Side-chain replacements in a minibinder against the Coccomyxa viridis mRNA cap-binding protein

Target sequence: MFFVMKEGILPMYEDEKNLNGGIWSFRVHRRRLQDTWNDLLLSLIGSTVYPDAAAVNGVSINPNTSVVKVWLQKCPEDPSRCEITDSIPNLLPGKAIFLRTRNGT

Starting binder, 73 residues: QFPKSAEEFKEQIYKLLAKTLEKAEKKGLSKPKAYKAVYKLIKEQGGKGSLADQIRELFERKKFKPVIQKLDN

Computed backbone of the complex, before any changes:
């Protein structure tokens, strides 16, 4: 599993910067996985992943499951509505799953 | 193809993103918003060297660190 995390933040929910946040999880078509990861990484360093760019702790990919995750420092006010921007064509908001880290089961 | 080690990940990521940006530039018209944002930031930072070097500098300025973690399954 590959991560790009903000310096000083461990890629685990036990990290203090992740504890009160959550994860937006996306299943991506395998044919589009590499392109989606590249676009997500460019969006991360371009600060266009999420409206509150400071809340983004990092991103991760599991190539075996074709799952891409966006790690947030704090939970959104409405977790039923995905605010991950549509600047990443293969991350579909309607199919996103949000998981709170503290309740992270 | 994905890297098999953290060292490969760090070596490959910046070059891969540079190629991604170069391919998008060549096509011209349907650039994701992220591509324009990255080019703007690279120009503002005044970086030198290859596009991959400038992308690495941007990761360092944004304080994002590539990490690999093995999962059991």
């Amino acid at each position: 599993m590959f991560f790009v995390m903000k310096e000083g933040i461990l890629p685990m929910y036990e990290d203090e910067k992740n504890l009160n946040g959550g994860i937006w999880s996306f299943r991506v078509h395998r044919r589009r996985l590499q392109d989606t990861w590249n676009d997500l990484l460019l969006s991360l360093i371009g600060s266009t992943v999420y409206p509150d760019a400071a809340a983004v702790n990092g991103v991760s990919i599991n190539p075996n499951t074709s799952v891409v995750k966006v790690w947030l420092q704090k939970c959104p006010e409405d977790p039923s509505r995905c605010e991950i921007t549509d600047s990443i064509p293969n991350l579909l908001p309607g199919k996103a799953i949000f998981l709170r880290t503290r309740n992270g089961t | 193809q994905f890297p098999k080690s953290a060292e490969e990940f760090k070596e490959q990521i910046y070059k891969l993103l540079a190629k991604t940006l170069e391919k998008a530039e060549k096509k011209g018209l349907s650039k994701p918003k992220a591509y324009k944002a990255v080019y703007k930031l690279i120009k503002e930072q005044g970086g030198k060297g290859s596009l991959a070097d400038q992308i690495r500098e941007l990761f360092e300025r944004k304080k994002f660190k590539p990490v690999i973690q093995k999962l059991d399954n």

The site combines a target strand, M1 to K6, with a helix bearing N38, D39, L41, L42 and I45. The binder lays three helices over this surface and pairs its own strand with the target's. All structures and effects on binding here are computed predictions, not measurements.

Each variant is compared with the reference, the best design so far, which is initially the starting binder. Replacements are always in the binder.

1. Problem: Would I13→R/A34→Q hurt the binder's grip on the target? Solution: No, predicted binding holds about steady, and the reference stays. In helix 1, R13 still touches target L41 and adds a hydrogen bond to target N38. In helix 2, Q34 keeps target L42 and S43 and bonds to S87. These extra bonds may only repay the cost of taking polar groups out of water.

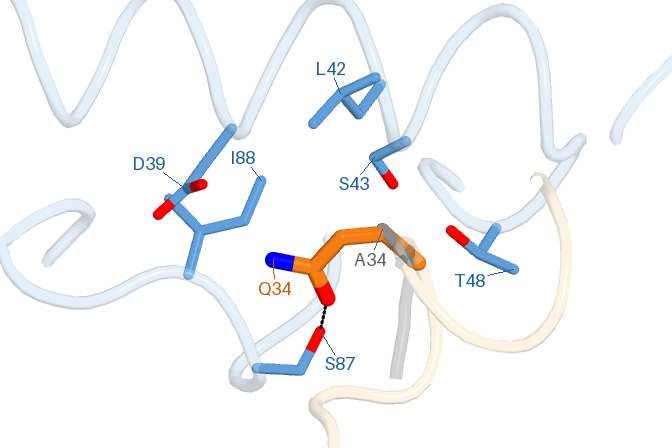
A34→Q near target L42, S43 and S87, with the old side chain gray, the new one orange and target residues blue. Throughout, dashed lines are the polar contacts of just the one model drawn; the discussion ignores those that don't recur across predictions.

2. Problem: How does I68→F/Q69→I look for binding? Solution: Promising: predicted binding improves, and this becomes the reference. Both strand positions keep their partners, with F68 against target F2, and I69 against target F3 while its backbone bonds to target M1. Binder A34 loses touch with target L42. More nonpolar surface probably suits the two target rings, though neither replacement can be credited alone.

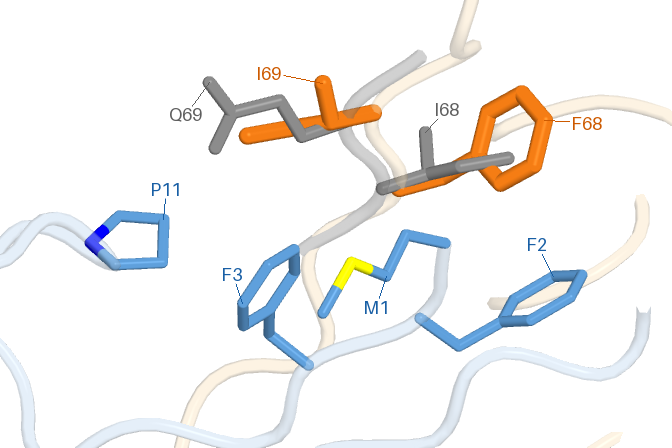
I68→F/Q69→I beside target M1, F2, F3 and P11.

3. Problem: Does P3→L/F64→E retain less affinity than the reference? Solution: Yes, far less is predicted. In the reference, loop residue P3 rests on target F2, and strand residue F64 sits among target V4, M5, K6 and L44. The variant cannot be placed reliably, so its contacts are unknown. A charge in that largely nonpolar patch is a plausible cause.

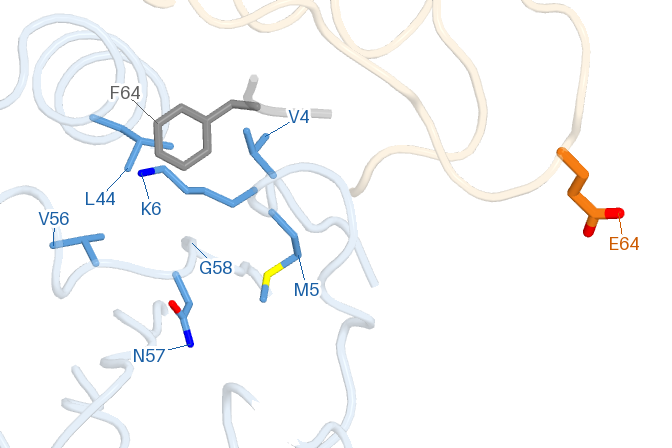
F64→E laid onto the earlier design's pose, near target V4, M5, K6 and L44.

4. Problem: Is L17→R/P66→K likely to strengthen binding? Solution: No, it is predicted to weaken it greatly. L17 in helix 1 lies against target N38, L41 and L42, whereas strand residue P66 only grazes target F3 and V4. No dependable arrangement emerges for the variant. Arginine probably fits poorly against the two leucines, and losing proline may also loosen the strand.

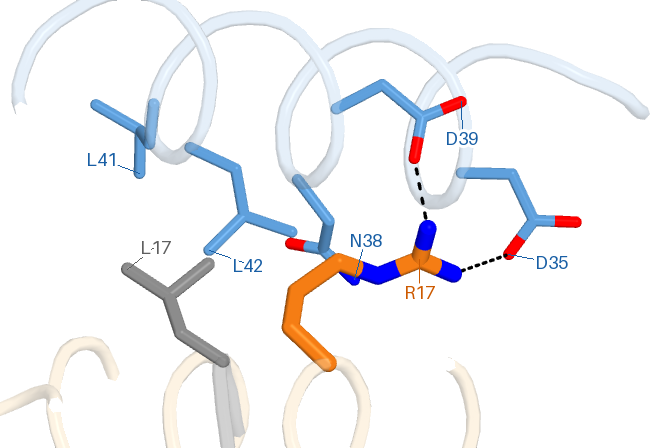
L17→R with target N38, L41 and L42.

5. Problem: Does I13→Y/L17→M enhance binding? Solution: No, modelled binding falls sharply. In helix 1, Y13 keeps target L41, reaches W37 and hydrogen-bonds to Q34, while M17 keeps target L41 and L42 but loses N38. Binder F9 and F59 also gain contacts. The added contacts do not explain the loss, although the bulky tyrosine may disturb how the helix sits.

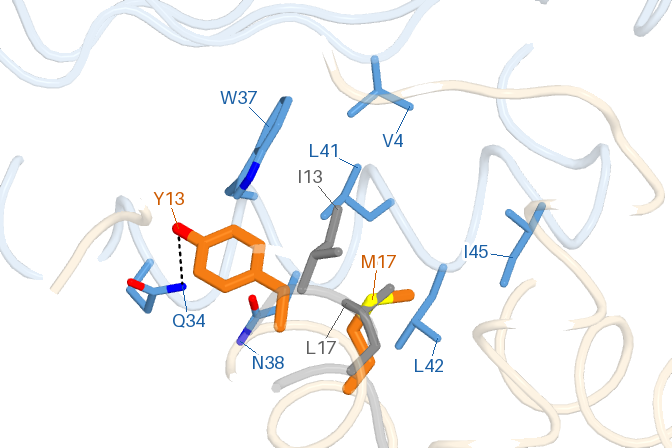
I13→Y/L17→M beside target Q34, W37, N38, L41 and L42.

6. Problem: Does V38→E/F59→Y damage the interface? Solution: Yes, binding is expected to suffer badly. V38 in helix 2 covers target L42 and I45; E38 gives up I45, touches target G46 and bonds to the backbone of target S43. Y59 in helix 3 keeps target V4 and I45 and bonds to the target L41 backbone. Burying a carboxylate and a hydroxyl probably costs more than these hydrogen bonds return.

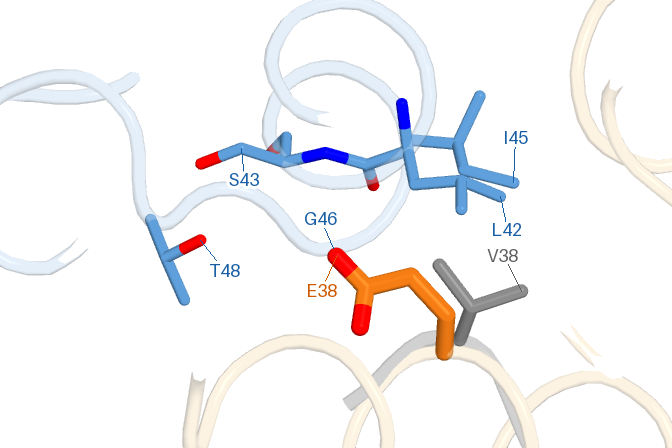
V38→E near target L42, S43, I45 and G46.

7. Problem: Would L58→Y/N73→Q loosen the binder's hold? Solution: Yes, predicted binding is much weaker. Position 58 in helix 3 still meets target I45, and the terminal residue, previously without a steady partner, just brushes target N64. Binder L41 loses contact with target G46, suggesting that the larger ring at 58 unsettles nearby packing.

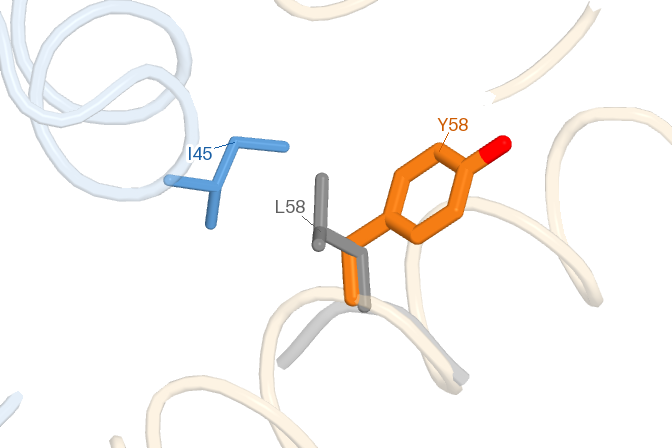
L58→Y beside target I45.

8. Problem: How does F2→W/L71→D look for binding? Solution: Favorable: computed binding improves, and both loop replacements join the reference. Binder W2 meets the same target residues as the phenylalanine did: F2, L33, Q34, W37, I61 and P63. L71 rests on target M1, whereas D71 only skims target M1 and N62. The larger indole may fill its pocket better, but its effect is not separated from that of D71.

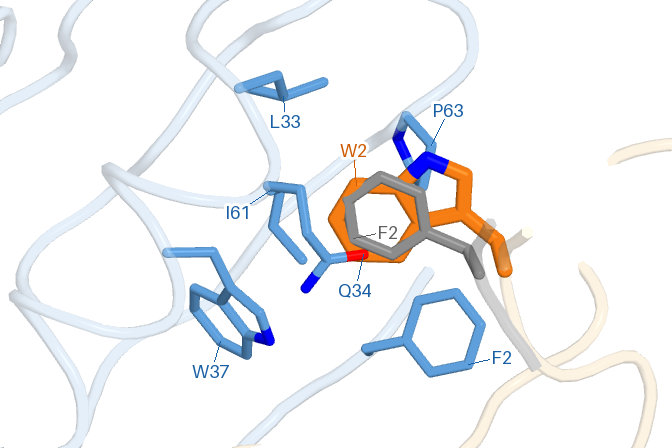
Binder F2→W among target F2, L33, Q34, W37, I61 and P63.

9. Problem: Does T20→V/I69→E retain less affinity than the reference? Solution: Yes, it is predicted to retain less. V20 in helix 1 touches target N38 and L42 but lacks the hydroxyl that bonds to N38. On the strand, E69 keeps the backbone bond to target M1 but sets a charge against target F3. Either change could contribute.

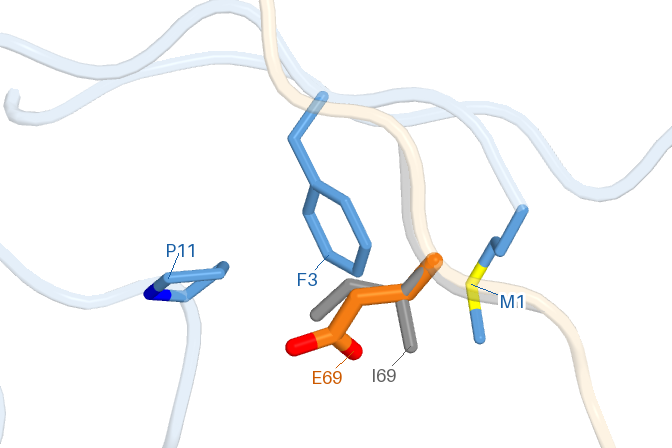
I69→E near target M1, F3 and P11.

10. Problem: Is L58→W/V67→M likely to strengthen binding? Solution: No, a large loss is predicted. W58 in helix 3 no longer holds steadily against target I45, which binder K62 now contacts. Strand residue M67 keeps its backbone bond to target F3 and adds contact with target M5 and P11. Together with variant 7, this suggests that position 58 accommodates large rings poorly.

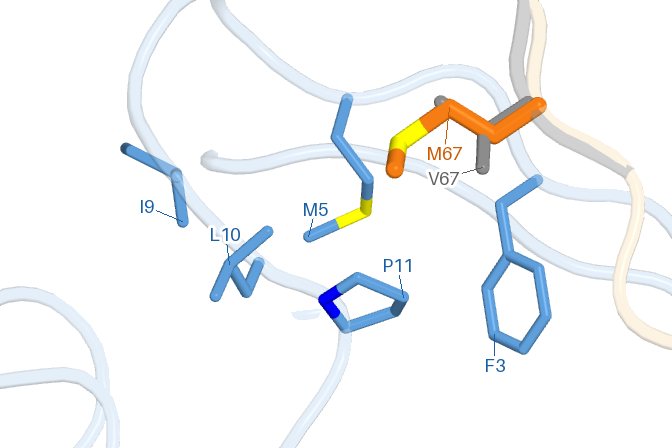
V67→M beside target F3, M5 and P11.

11. Problem: Does F59→I/K63→R enhance binding? Solution: No, it reduces modelled binding. I59 in helix 3 keeps target I45 but no longer reaches V4. Loop residue R63 retains the backbone bond to target E7 and adds a salt bridge to it. That pairing may be too little to offset losing a ring that spans the target's strand and helix.

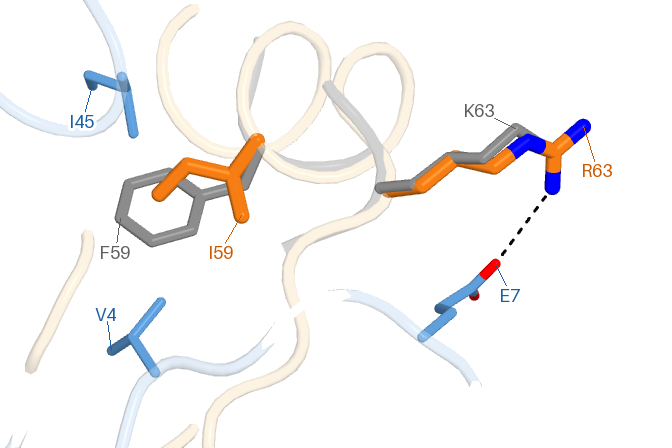
F59→I/K63→R with target V4, E7 and I45.

12. Problem: Does A37→N/I55→T damage the interface? Solution: Yes, predicted binding suffers. N37 in helix 2 stays against target G46 and adds a hydrogen bond to its backbone. Position 55 in helix 3 hardly reaches target I45 before or after. The contacts leave the loss unexplained; more polar side chains might weaken the binder's own helical packing.

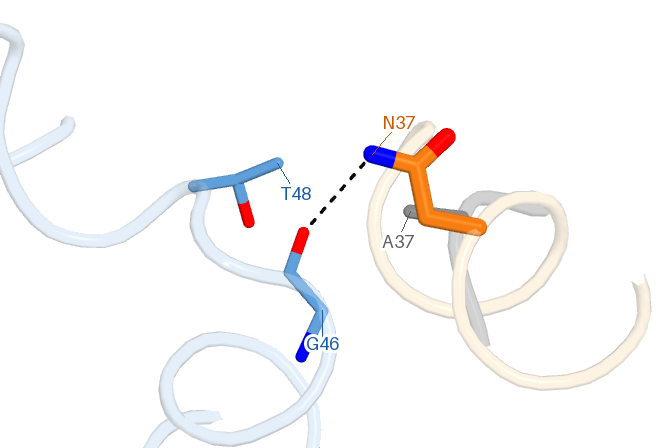
A37→N near target G46 and T48.

13. Problem: Would K63→G/F68→L hurt the binder's grip? Solution: Yes, it is expected to weaken binding. G63 keeps the backbone bond to target E7, and L68 still lies on target F2, so the contacts offer no clear cause. Glycine may make the loop too flexible, or leucine may cover the target ring less well from the strand.

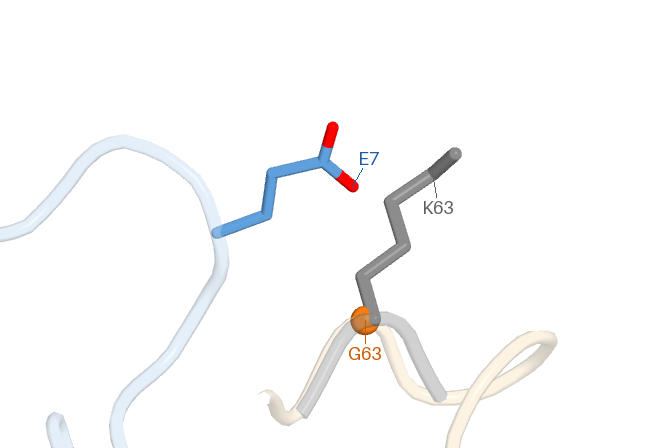
K63→G beside target E7.

14. Problem: How does F59→Y/K65→M look for binding? Solution: Poor: computed binding deteriorates. Strand residue M65 preserves the backbone bond to target M5 and the contact with target E7. Y59 in helix 3 keeps target V4 and I45 and again bonds to the target L41 backbone. As in variant 6, a hydroxyl seems unwelcome in this nonpolar spot, though removing the positive charge near target E7 may also matter.

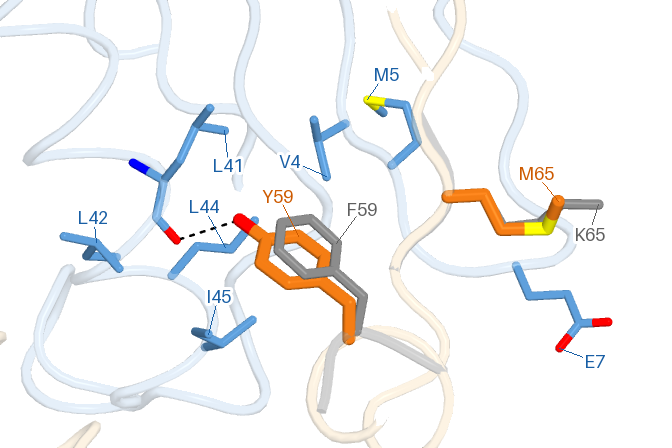
F59→Y/K65→M near target V4, M5, E7, L41 and I45.

15. Problem: Does I13→Y/A34→S retain less affinity than the reference? Solution: Yes, predicted affinity is far lower. Y13 in helix 1 keeps target L41, adds W37 and hydrogen-bonds to Q34 and N38. S34 in helix 2 stays on target S43, while binder Y35 loses its packing against target D39. Tyrosine at 13 is shared with variant 5, making its bulk the likelier cause.

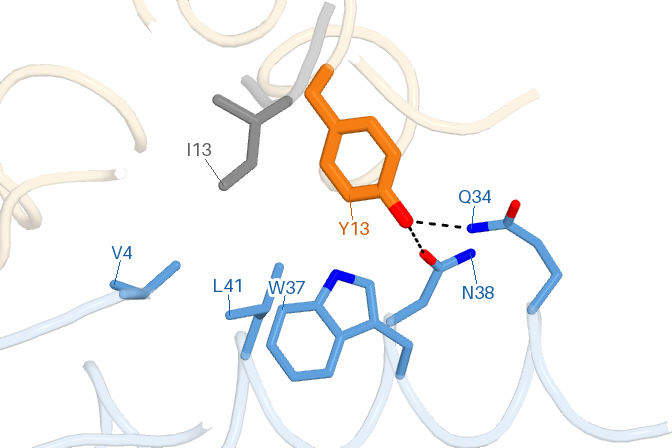
I13→Y among target Q34, W37, N38 and L41.

16. Problem: Is T20→L/F64→D likely to strengthen binding? Solution: No, modelled binding drops steeply. L20 in helix 1 touches target N38 and L42 but forfeits the hydrogen bond to N38. On the strand, D64 keeps only target K6, losing V4, M5 and L44, and the backbone bond between binder K63 and target E7 disappears. With variant 3, this suggests that the F64 ring anchors this end of the strand.

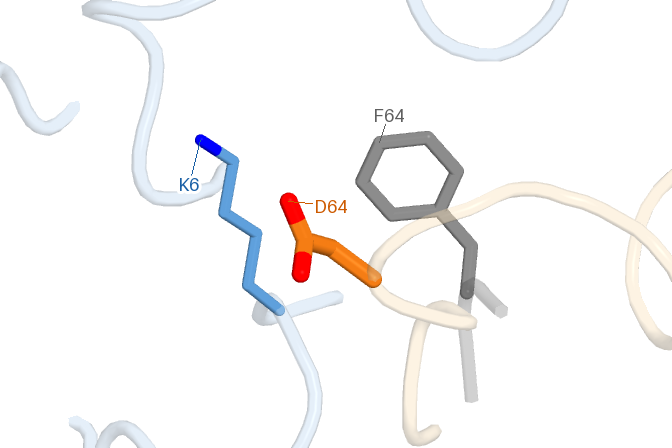
F64→D beside target K6, with the old binder laid onto the new pose.

17. Problem: Does Y35→F/F68→M enhance binding? Solution: No, predicted binding is essentially unaltered, and the reference stays. F35 in helix 2 still rests on target D39 and L42, without the hydrogen bond to D39. Strand residue M68 stays on target F2. Unless the two effects cancel, neither the hydroxyl at 35 nor a ring at 68 appears essential.

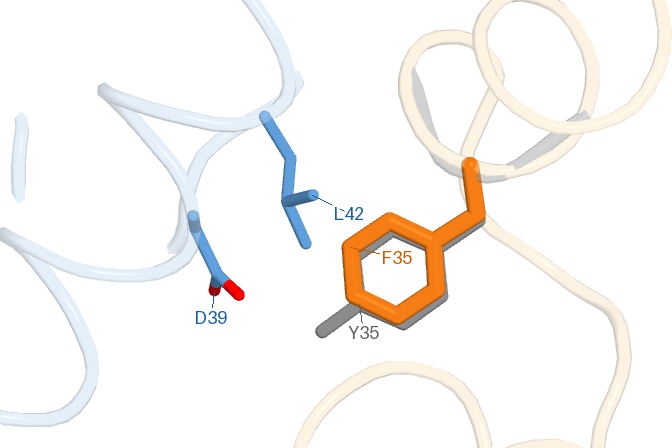
Y35→F near target D39 and L42.

18. Problem: Does F9→V/K63→Q damage the interface? Solution: Yes, binding is predicted to suffer severely. V9 in helix 1 still touches target F2, and loop residue Q63 keeps the backbone bond to target E7, so the contacts do not account for it. Shrinking binder F9 may leave a cavity, and the lost charge near target E7 could add to the cost.

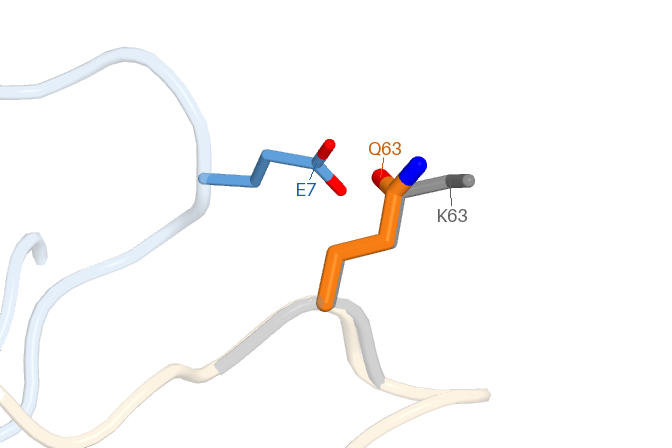
K63→Q beside target E7.

19. Problem: Would P66→I/I69→E loosen the binder's hold? Solution: Yes, weaker binding is expected. On the strand, I66 makes only glancing contact with target F3 and V4, as proline does, and E69 keeps target M1 and F3. Binder W2, however, loses target F2. As in variant 9, glutamate seems a poorer neighbor than isoleucine for the target F3 ring.

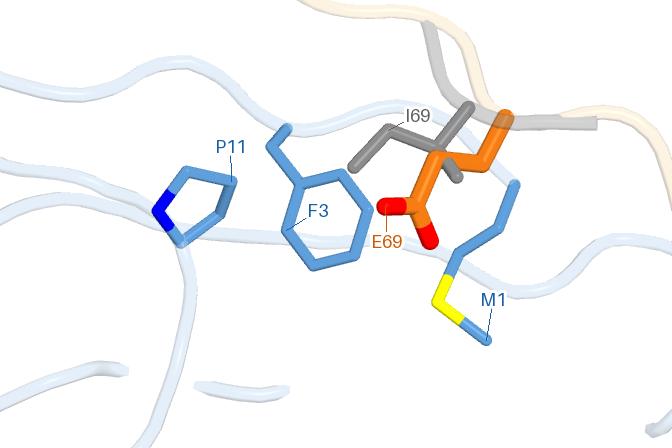
I69→E with target M1, F3 and P11.

The best design is variant 8, which carries F2→W/I68→F/Q69→I/L71→D. It is predicted to bind far better than the start, and its interface is modelled with confidence.

Final sequence: QWPKSAEEFKEQIYKLLAKTLEKAEKKGLSKPKAYKAVYKLIKEQGGKGSLADQIRELFERKKFKPVFIKDDN

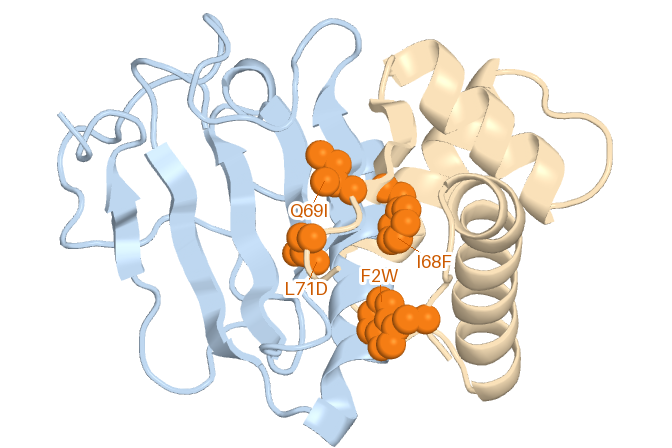
The whole final complex, with the target pale blue, the binder pale orange and side chains that differ from the start as orange spheres.

The predictions favor a binder that pairs its backbone with target M1, F3, M5 and E7 and surrounds that pairing with nonpolar side chains. Because replacements come in pairs, each preference is an inference. In the binder, they point to tryptophan at 2 for the pocket around target W37, phenylalanine at 64 for target V4 and L44, phenylalanine or perhaps methionine at 68, and isoleucine at 69. Peripheral position 71 accepts aspartate.

Across the binder's helices, the predictions favor compact aliphatic residues at 17, 38 and 58 to cover target L41, L42 and I45, phenylalanine at 9 and 59, and threonine at 20 to bond with target N38. They argue against charges at binder positions 17, 38, 64 and 69, and against large rings at 13 and 58. Extra hydrogen bonds or salt bridges bring no predicted gain in these variants, so well-fitted nonpolar packing comes first.